User: The target is a cyclic diguanosine monophosphate-binding protein from Cellvibrionaceae: MSGHERRRFTRIPFDLDTQLSQGGNQWRAELRDISLNGALVAGLDAAQLDSASPIQLAVTLSDQAVITMQTTLAHHSDSELGLACQSMDLNSMQHLRRMLELNLGDPSAAERELRELLTAE
The starting minibinder is: HPNLAVLKEVKAQEKEFKKQIQAIYDDFLVKVKTQDKKAMKKEFKKRMLKLLNEVMAYMDEKAKLVGPEGVQPYIANLIDMMLAATLSVNSV
Where do they meet?

Model: Binder helices 2 and 3 lie against a mostly helical target surface, where Leu36, Leu90, Met93, Leu114, Leu117 and Leu118 offer nonpolar contact beside charged Arg97, Glu111 and Arg115. All structures and binding effects here are computed, not measured. Each candidate alters the reference, meaning the best binder so far.

User: Would Leu52→Phe loosen the binder's grip?

Model: Yes, its predicted grip loosens. Leu52, on helix 2, rests against target Leu114 and Arg115. With Phe, no reliable pose emerges, so crowding by the rigid ring is only a guess. Leu stays.

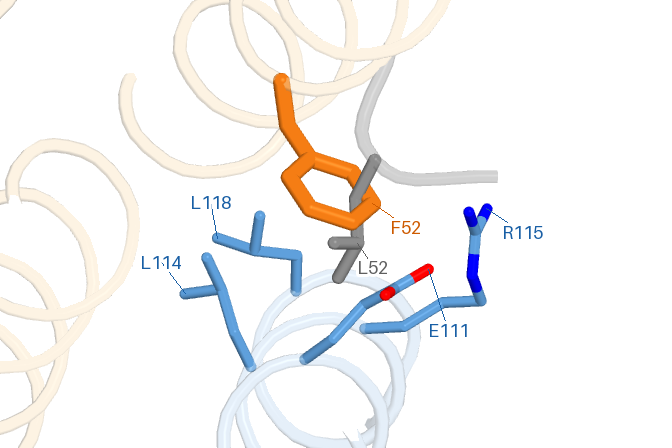
Leu52→Phe near target Leu114 and Arg115, with the old side chain gray, the new orange and target residues blue. Only one of the repeated predictions is pictured each time, with dashes for its possible hydrogen bonds; only those that persist from model to model count as bonds in the text.

User: How would Asn53→Asp + Gln72→Arg + Ala76→Asn + Asn77→Asp change the interaction?

Model: It is predicted to strengthen greatly, making this the reference. On helix 2, Asp53 turns a hydrogen bond with target Arg115 into a salt bridge. On helix 3, Arg72 keeps the contact with target Pro107, Asn76 newly reaches target Arg97, and position 77 still has no steady partner. Binder Asp80 and Leu83 also gain target Met93. No single substitution can take the credit.

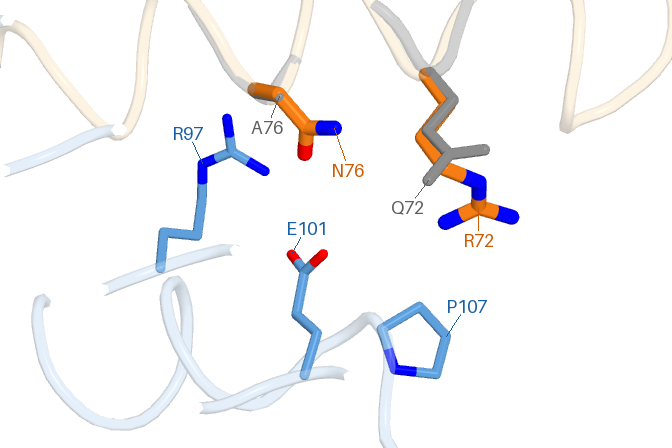
Gln72→Arg + Ala76→Asn with target Arg97, Glu101 and Pro107.

User: Is Asp80→Trp + Leu83→Ile + Ala84→Phe + Thr86→Tyr stronger, weaker or unchanged?

Model: Much weaker, by prediction, so it is dropped. These helix 3 substitutions shift the pose. Trp80 trades the salt bridge with target Arg97 for contacts around Leu102, and Ile83 keeps target Leu114 but loses Leu36 and Met93. Phe84 moves toward target Ile12, and Tyr86 from target Leu118 to Leu117. Together, the aromatic rings may be too bulky.

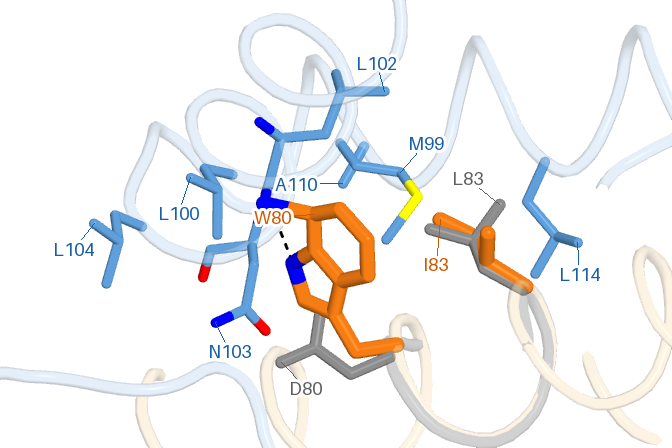
Asp80→Trp + Leu83→Ile with target Leu102, Asn103 and Leu114.

User: Would Leu83→Lys alone cost any grip?

Model: Yes, a great deal in the prediction. Leu83 nestles among target Leu36, Met93 and Leu114. Lys instead pairs with target Glu113 and touches Leu117 in a shifted pose. The new salt bridge apparently cannot repay the lost hydrophobic packing, and Leu stays.

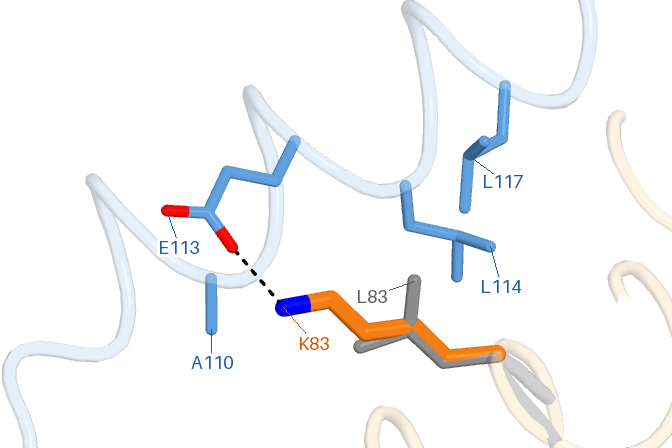
Leu83→Lys with target Glu113, Leu114 and Leu117.

User: What would Met56→Lys do to the interaction?

Model: Likely nothing, the prediction says. Met56, on helix 2, lies against target Glu111, and Lys adds a salt bridge to that contact. Charge pairs can gain little when water competes for both partners. The reference keeps Met.

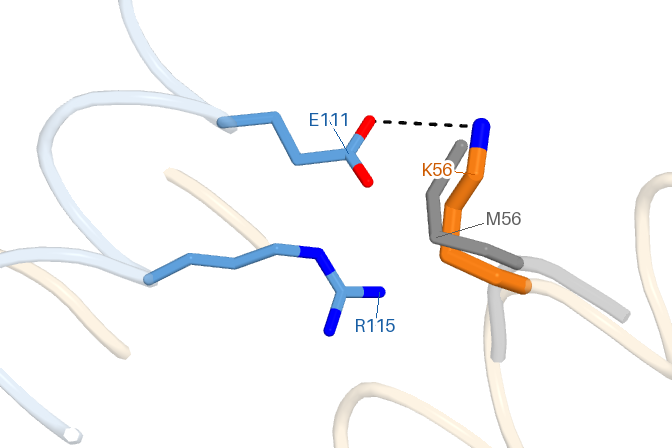
Met56→Lys with target Glu111 and Arg115.

User: Where does Leu83→Ser fall: stronger, weaker or no change?

Model: Predicted binding is far weaker, so it is discarded. Ser loses target Leu36 and Met93 and only grazes Leu114. This small polar side chain probably leaves the hydrophobic patch unfilled.

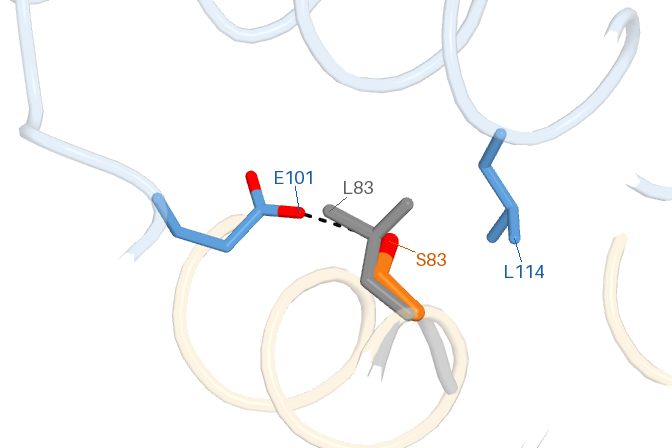
Leu83→Ser with target Glu101 and Leu114.

User: Would the binder lose its hold with Leu87→Ile?

Model: No, its predicted hold tightens, and this becomes the reference. On helix 3, Leu87 contacts target Met93, whereas Ile meets target Leu36 and Cys85. Branching nearer the backbone may suit this spot while keeping it nonpolar.

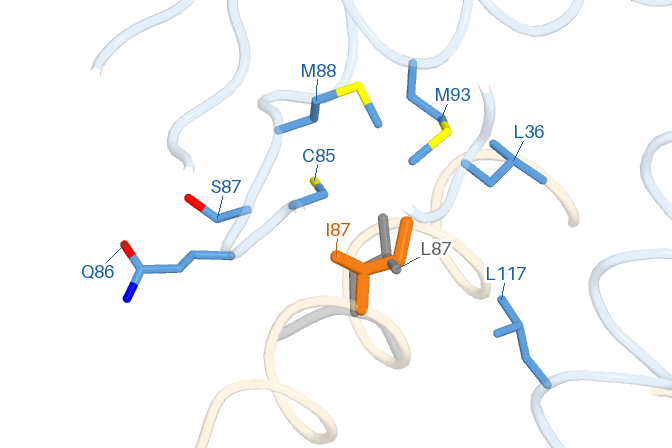
Leu87→Ile with target Leu36, Cys85 and Met93.

User: How would Leu52→Ile + Met56→Ile + Leu83→Ser + Ser91→Asn affect binding?

Model: It is predicted to weaken sharply, so the reference stands. Both isoleucines keep their predecessors' partners, but the pose shifts and Ser83 just skims target Leu114 and Leu117. On helix 3, Asn91 loses serine's hydrogen bond to the backbone of target Gln86. Ser83 was costly alone and could explain this, leaving the others' effects unknown.

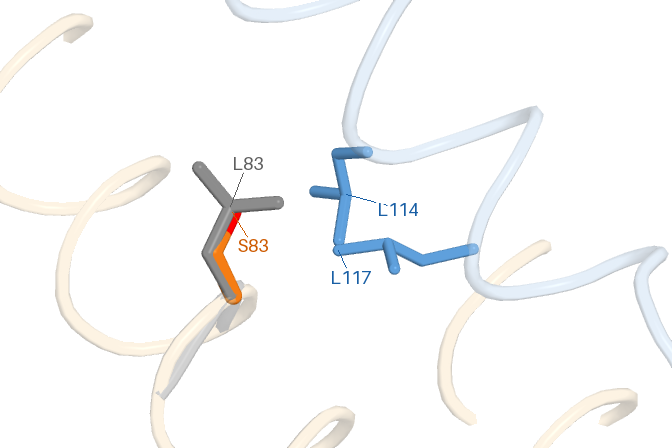
Leu83→Ser with target Leu114 and Leu117.

User: Which bin fits Ala84→Val: stronger, weaker or no change?

Model: Stronger, as modelled, and it joins the reference. Ala84, on helix 3, only brushes target Met88, Leu90 and Met93. Val settles against Leu90 and Met93, its extra methyl groups plausibly filling a small hydrophobic gap.

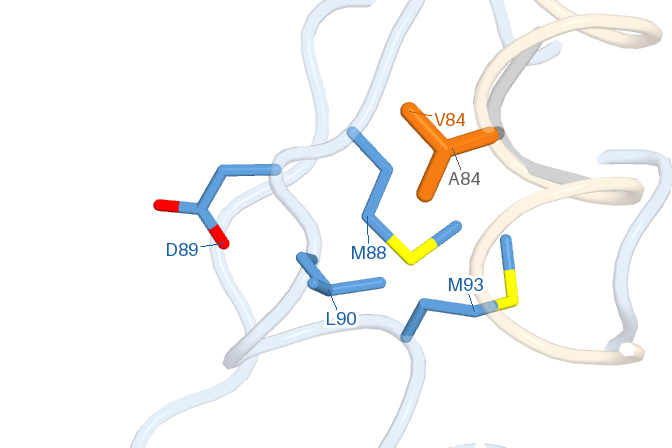
Ala84→Val with target Met88, Leu90 and Met93.

User: Would Leu83→Gln loosen the grip?

Model: Yes, the predicted grip is far looser, so Leu remains. No dependable pose is available to inspect. Gln is near leucine in size, which suggests its polar amide is a poor match for target Leu36, Met93 and Leu114.

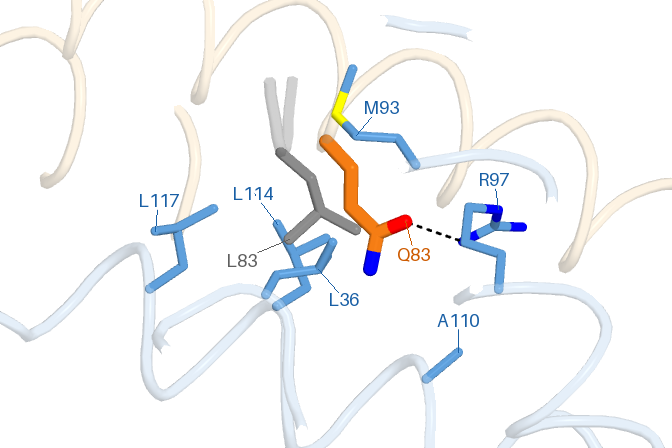
Leu83→Gln near target Leu36, Met93 and Leu114.

User: How would the interaction respond to Asp80→His?

Model: It is expected to weaken greatly, and Asp is kept. Asp80 touches target Met93 and forms a salt bridge with Arg97. His, lacking the negative charge, meets target Leu104 instead. The pose shifts and binder Leu83 and Val84 lose contacts, so the charge pair may hold helix 3 in position.

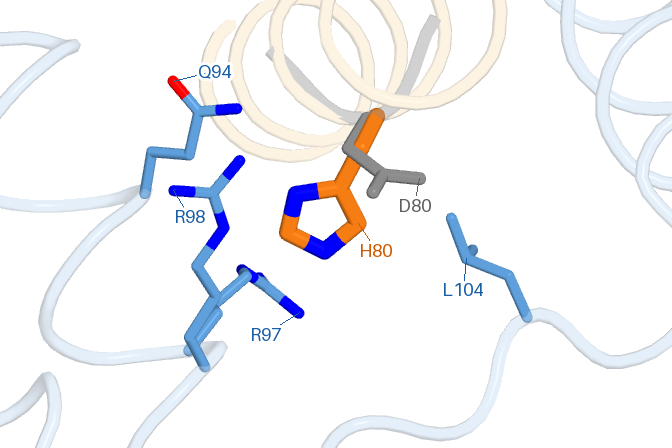
Asp80→His with target Arg97 and Leu104.

User: Stronger, weaker or unchanged for Asp53→Glu + Asn76→Pro + Ile87→Met + Ser88→Gly?

Model: Far weaker in the model, so none is adopted. Glu53 preserves the salt bridge to target Arg115, but the pose moves, and Pro76 touches target Pro107 instead of Arg97. Met87 grazes target Arg97 and Leu117, losing isoleucine's now light contacts around Leu36, while Gly88 gives up a faint touch on target Gln86. Pro and Gly both tend to destabilize helices and may unsettle helix 3.

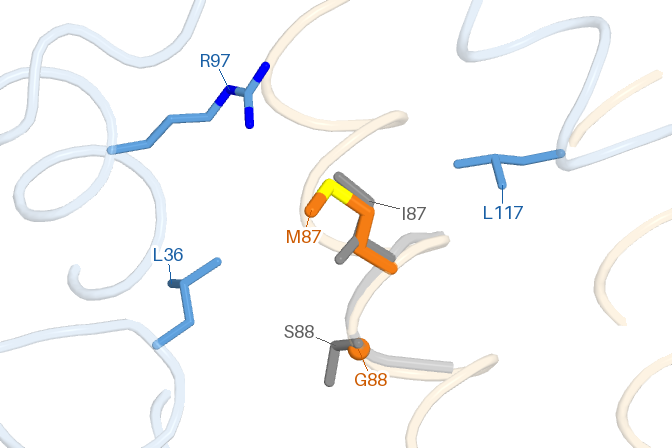
Ile87→Met + Ser88→Gly with target Leu36, Arg97 and Leu117.

User: Would Ile79→Glu + Leu83→Arg + Val84→Ser + Ile87→His reduce the grip?

Model: Yes, a large loss is predicted, and the reference holds. Ile79 lies against target Ala110, Glu111 and Leu114, and Glu there puts like charges together at Glu111. Arg83 does the same near target Arg97, and Ser84 loses valine's packing. His87 hydrogen-bonds to the backbone of target Leu36 and Cys85, apparently too little compensation for making this face of helix 3 polar.

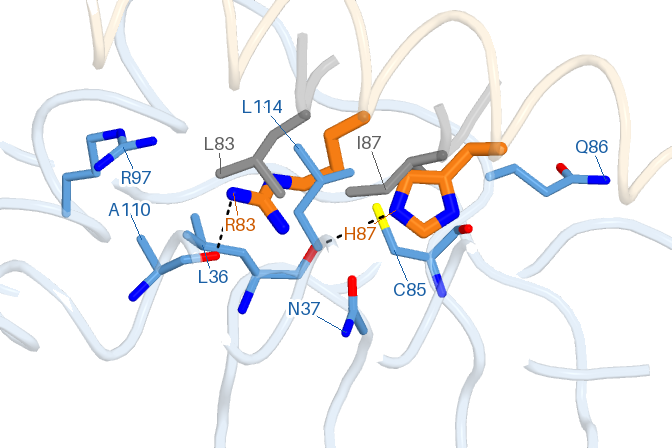
Leu83→Arg + Ile87→His with target Leu36, Cys85 and Arg97.

User: What does Leu83→Phe do to the interaction?

Model: It weakens predicted binding, though less than Lys, Ser or Gln do, so Leu stays. Phe keeps all of leucine's partners and adds target Glu113 and Leu117. The contacts alone don't explain the loss, but the flat ring may fit less comfortably.

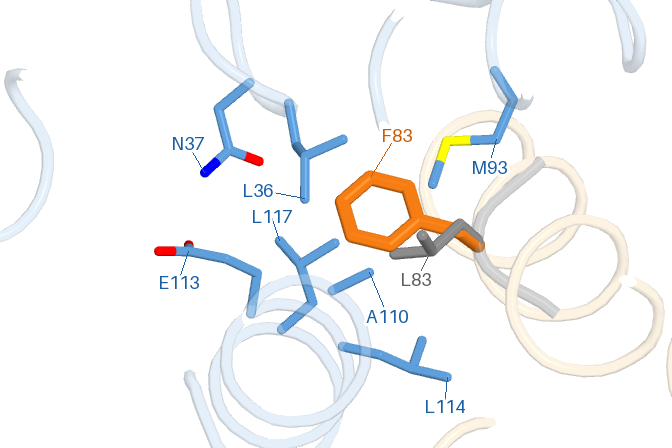
Leu83→Phe with target Leu36, Met93, Glu113, Leu114 and Leu117.

User: Does Leu49→Val sort as stronger, weaker or no change?

Model: No real change is predicted, and Leu is retained. Both side chains reach target Leu118 from helix 2, so the shorter hydrophobe seems sufficient.

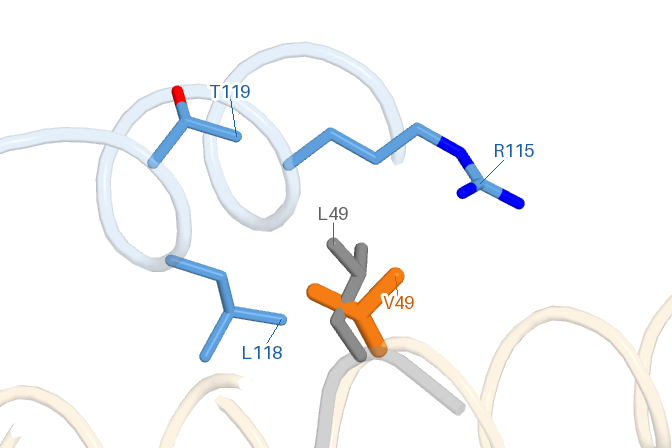
Leu49→Val with target Arg115, Leu118 and Thr119.

User: Would the grip slip with Leu4→Ala + Asp53→Asn + Ser88→Glu + Val92→Gln?

Model: No, the predicted grip is about the same, and the reference is unchanged. Binder positions 4, on helix 1, and 92, at the chain's end, have no steady target contact either way. Glu88 meets target Ser87 instead of grazing Gln86. Asn53 returns to a hydrogen bond with target Arg115, suggesting the salt bridge is dispensable, unless another substitution compensates.

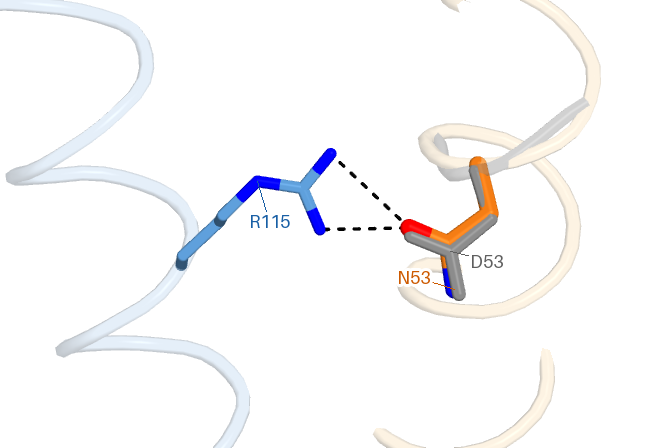
Asp53→Asn with target Arg115.

User: How would Leu52→Met alter the interaction?

Model: It likely wouldn't, according to the model, so Leu stays. Met keeps target Leu114 and Arg115 and adds Glu111, while binder Arg72 leaves target Pro107. A flexible chain may adapt here more readily than phenylalanine's ring.

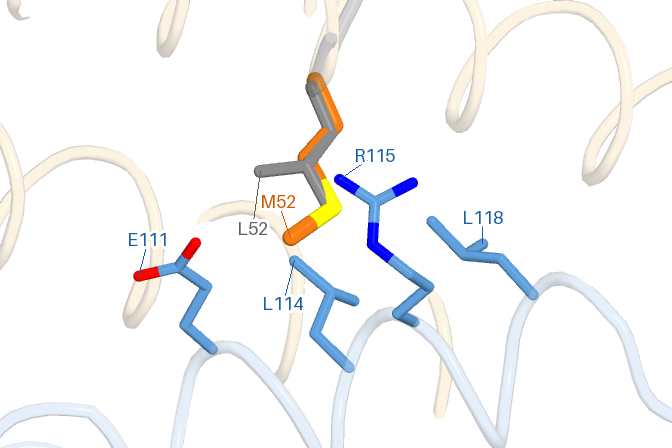
Leu52→Met with target Glu111, Leu114 and Arg115.

User: Is Lys45→Gly a stronger binder, a weaker one or neither?

Model: Neither, by prediction, and Lys is kept. From helix 2, Lys45 leans on target Leu118 and hydrogen-bonds to the backbone of Ala120. Gly leaves only a faint touch on Leu118, so these contacts near the target's tail seem to add little.

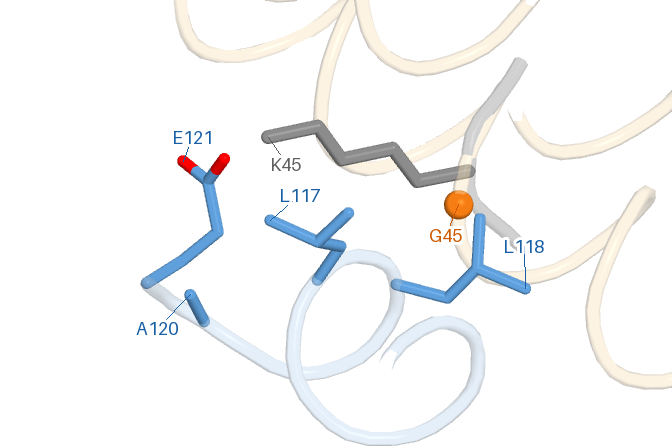
Lys45→Gly with target Leu118 and Ala120.

User: Would Asp77→Glu weaken the hold?

Model: No, the predicted hold is about equal, so Asp remains. Neither side chain steadily contacts the target from helix 3, and the charge is conserved.

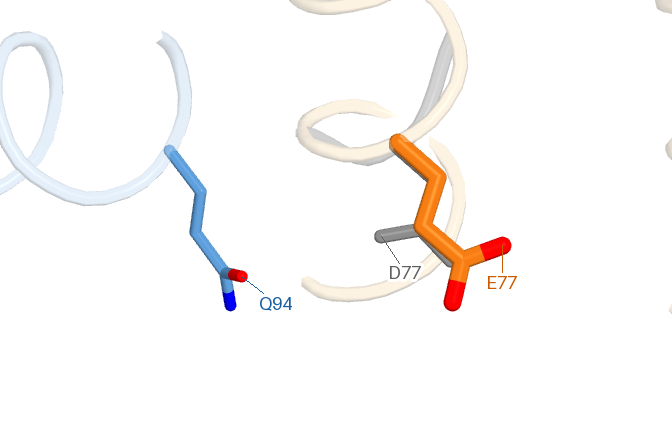
Asp77→Glu with target Gln94.

User: Which design is best overall?

Model: The one carrying Asn53→Asp + Gln72→Arg + Ala76→Asn + Asn77→Asp + Ala84→Val + Leu87→Ile, predicted to bind far better than the start, with a confidently modelled interface: HPNLAVLKEVKAQEKEFKKQIQAIYDDFLVKVKTQDKKAMKKEFKKRMLKLLDEVMAYMDEKAKLVGPEGVRPYINDLIDMMLVATISVNSV

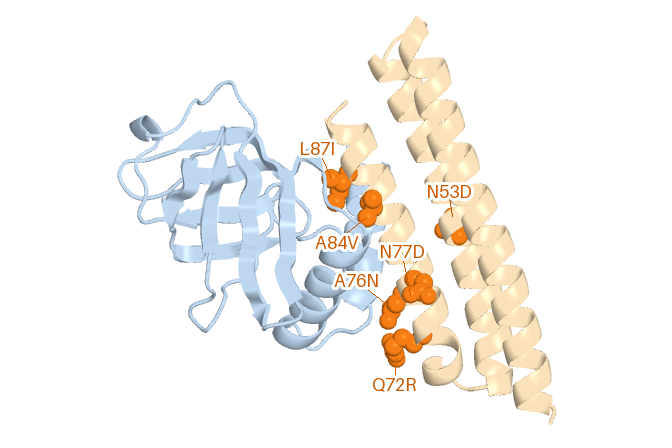
The final complex, with the target pale blue, the binder pale orange and side chains that differ from the start as orange spheres.

User: What does this target want from a binder?

Model: The predictions favor a closely fitted hydrophobic face on helix 3. Binder Leu83, against target Leu36, Met93 and Leu114, beats every replacement tried alone. Beside it, they favor Val84 against target Leu90 and Met93, Ile87 despite its light final contacts, and Asp80 paired with target Arg97. Binder Asp53, Arg72, Asn76 and Asp77 are supported only as a group.

Helix 2 covers target Leu114 and Leu118 and looks more forgiving, accepting Leu or Met at binder position 52, Leu or Val at 49, Met or Lys at 56, and even Gly at 45.

The predictions disfavor polar or charged side chains at 83, Phe at 52 or 83, and His at 80. Less certainly, since these occur only in combinations, they argue against like charges facing each other and against Pro or Gly in helix 3.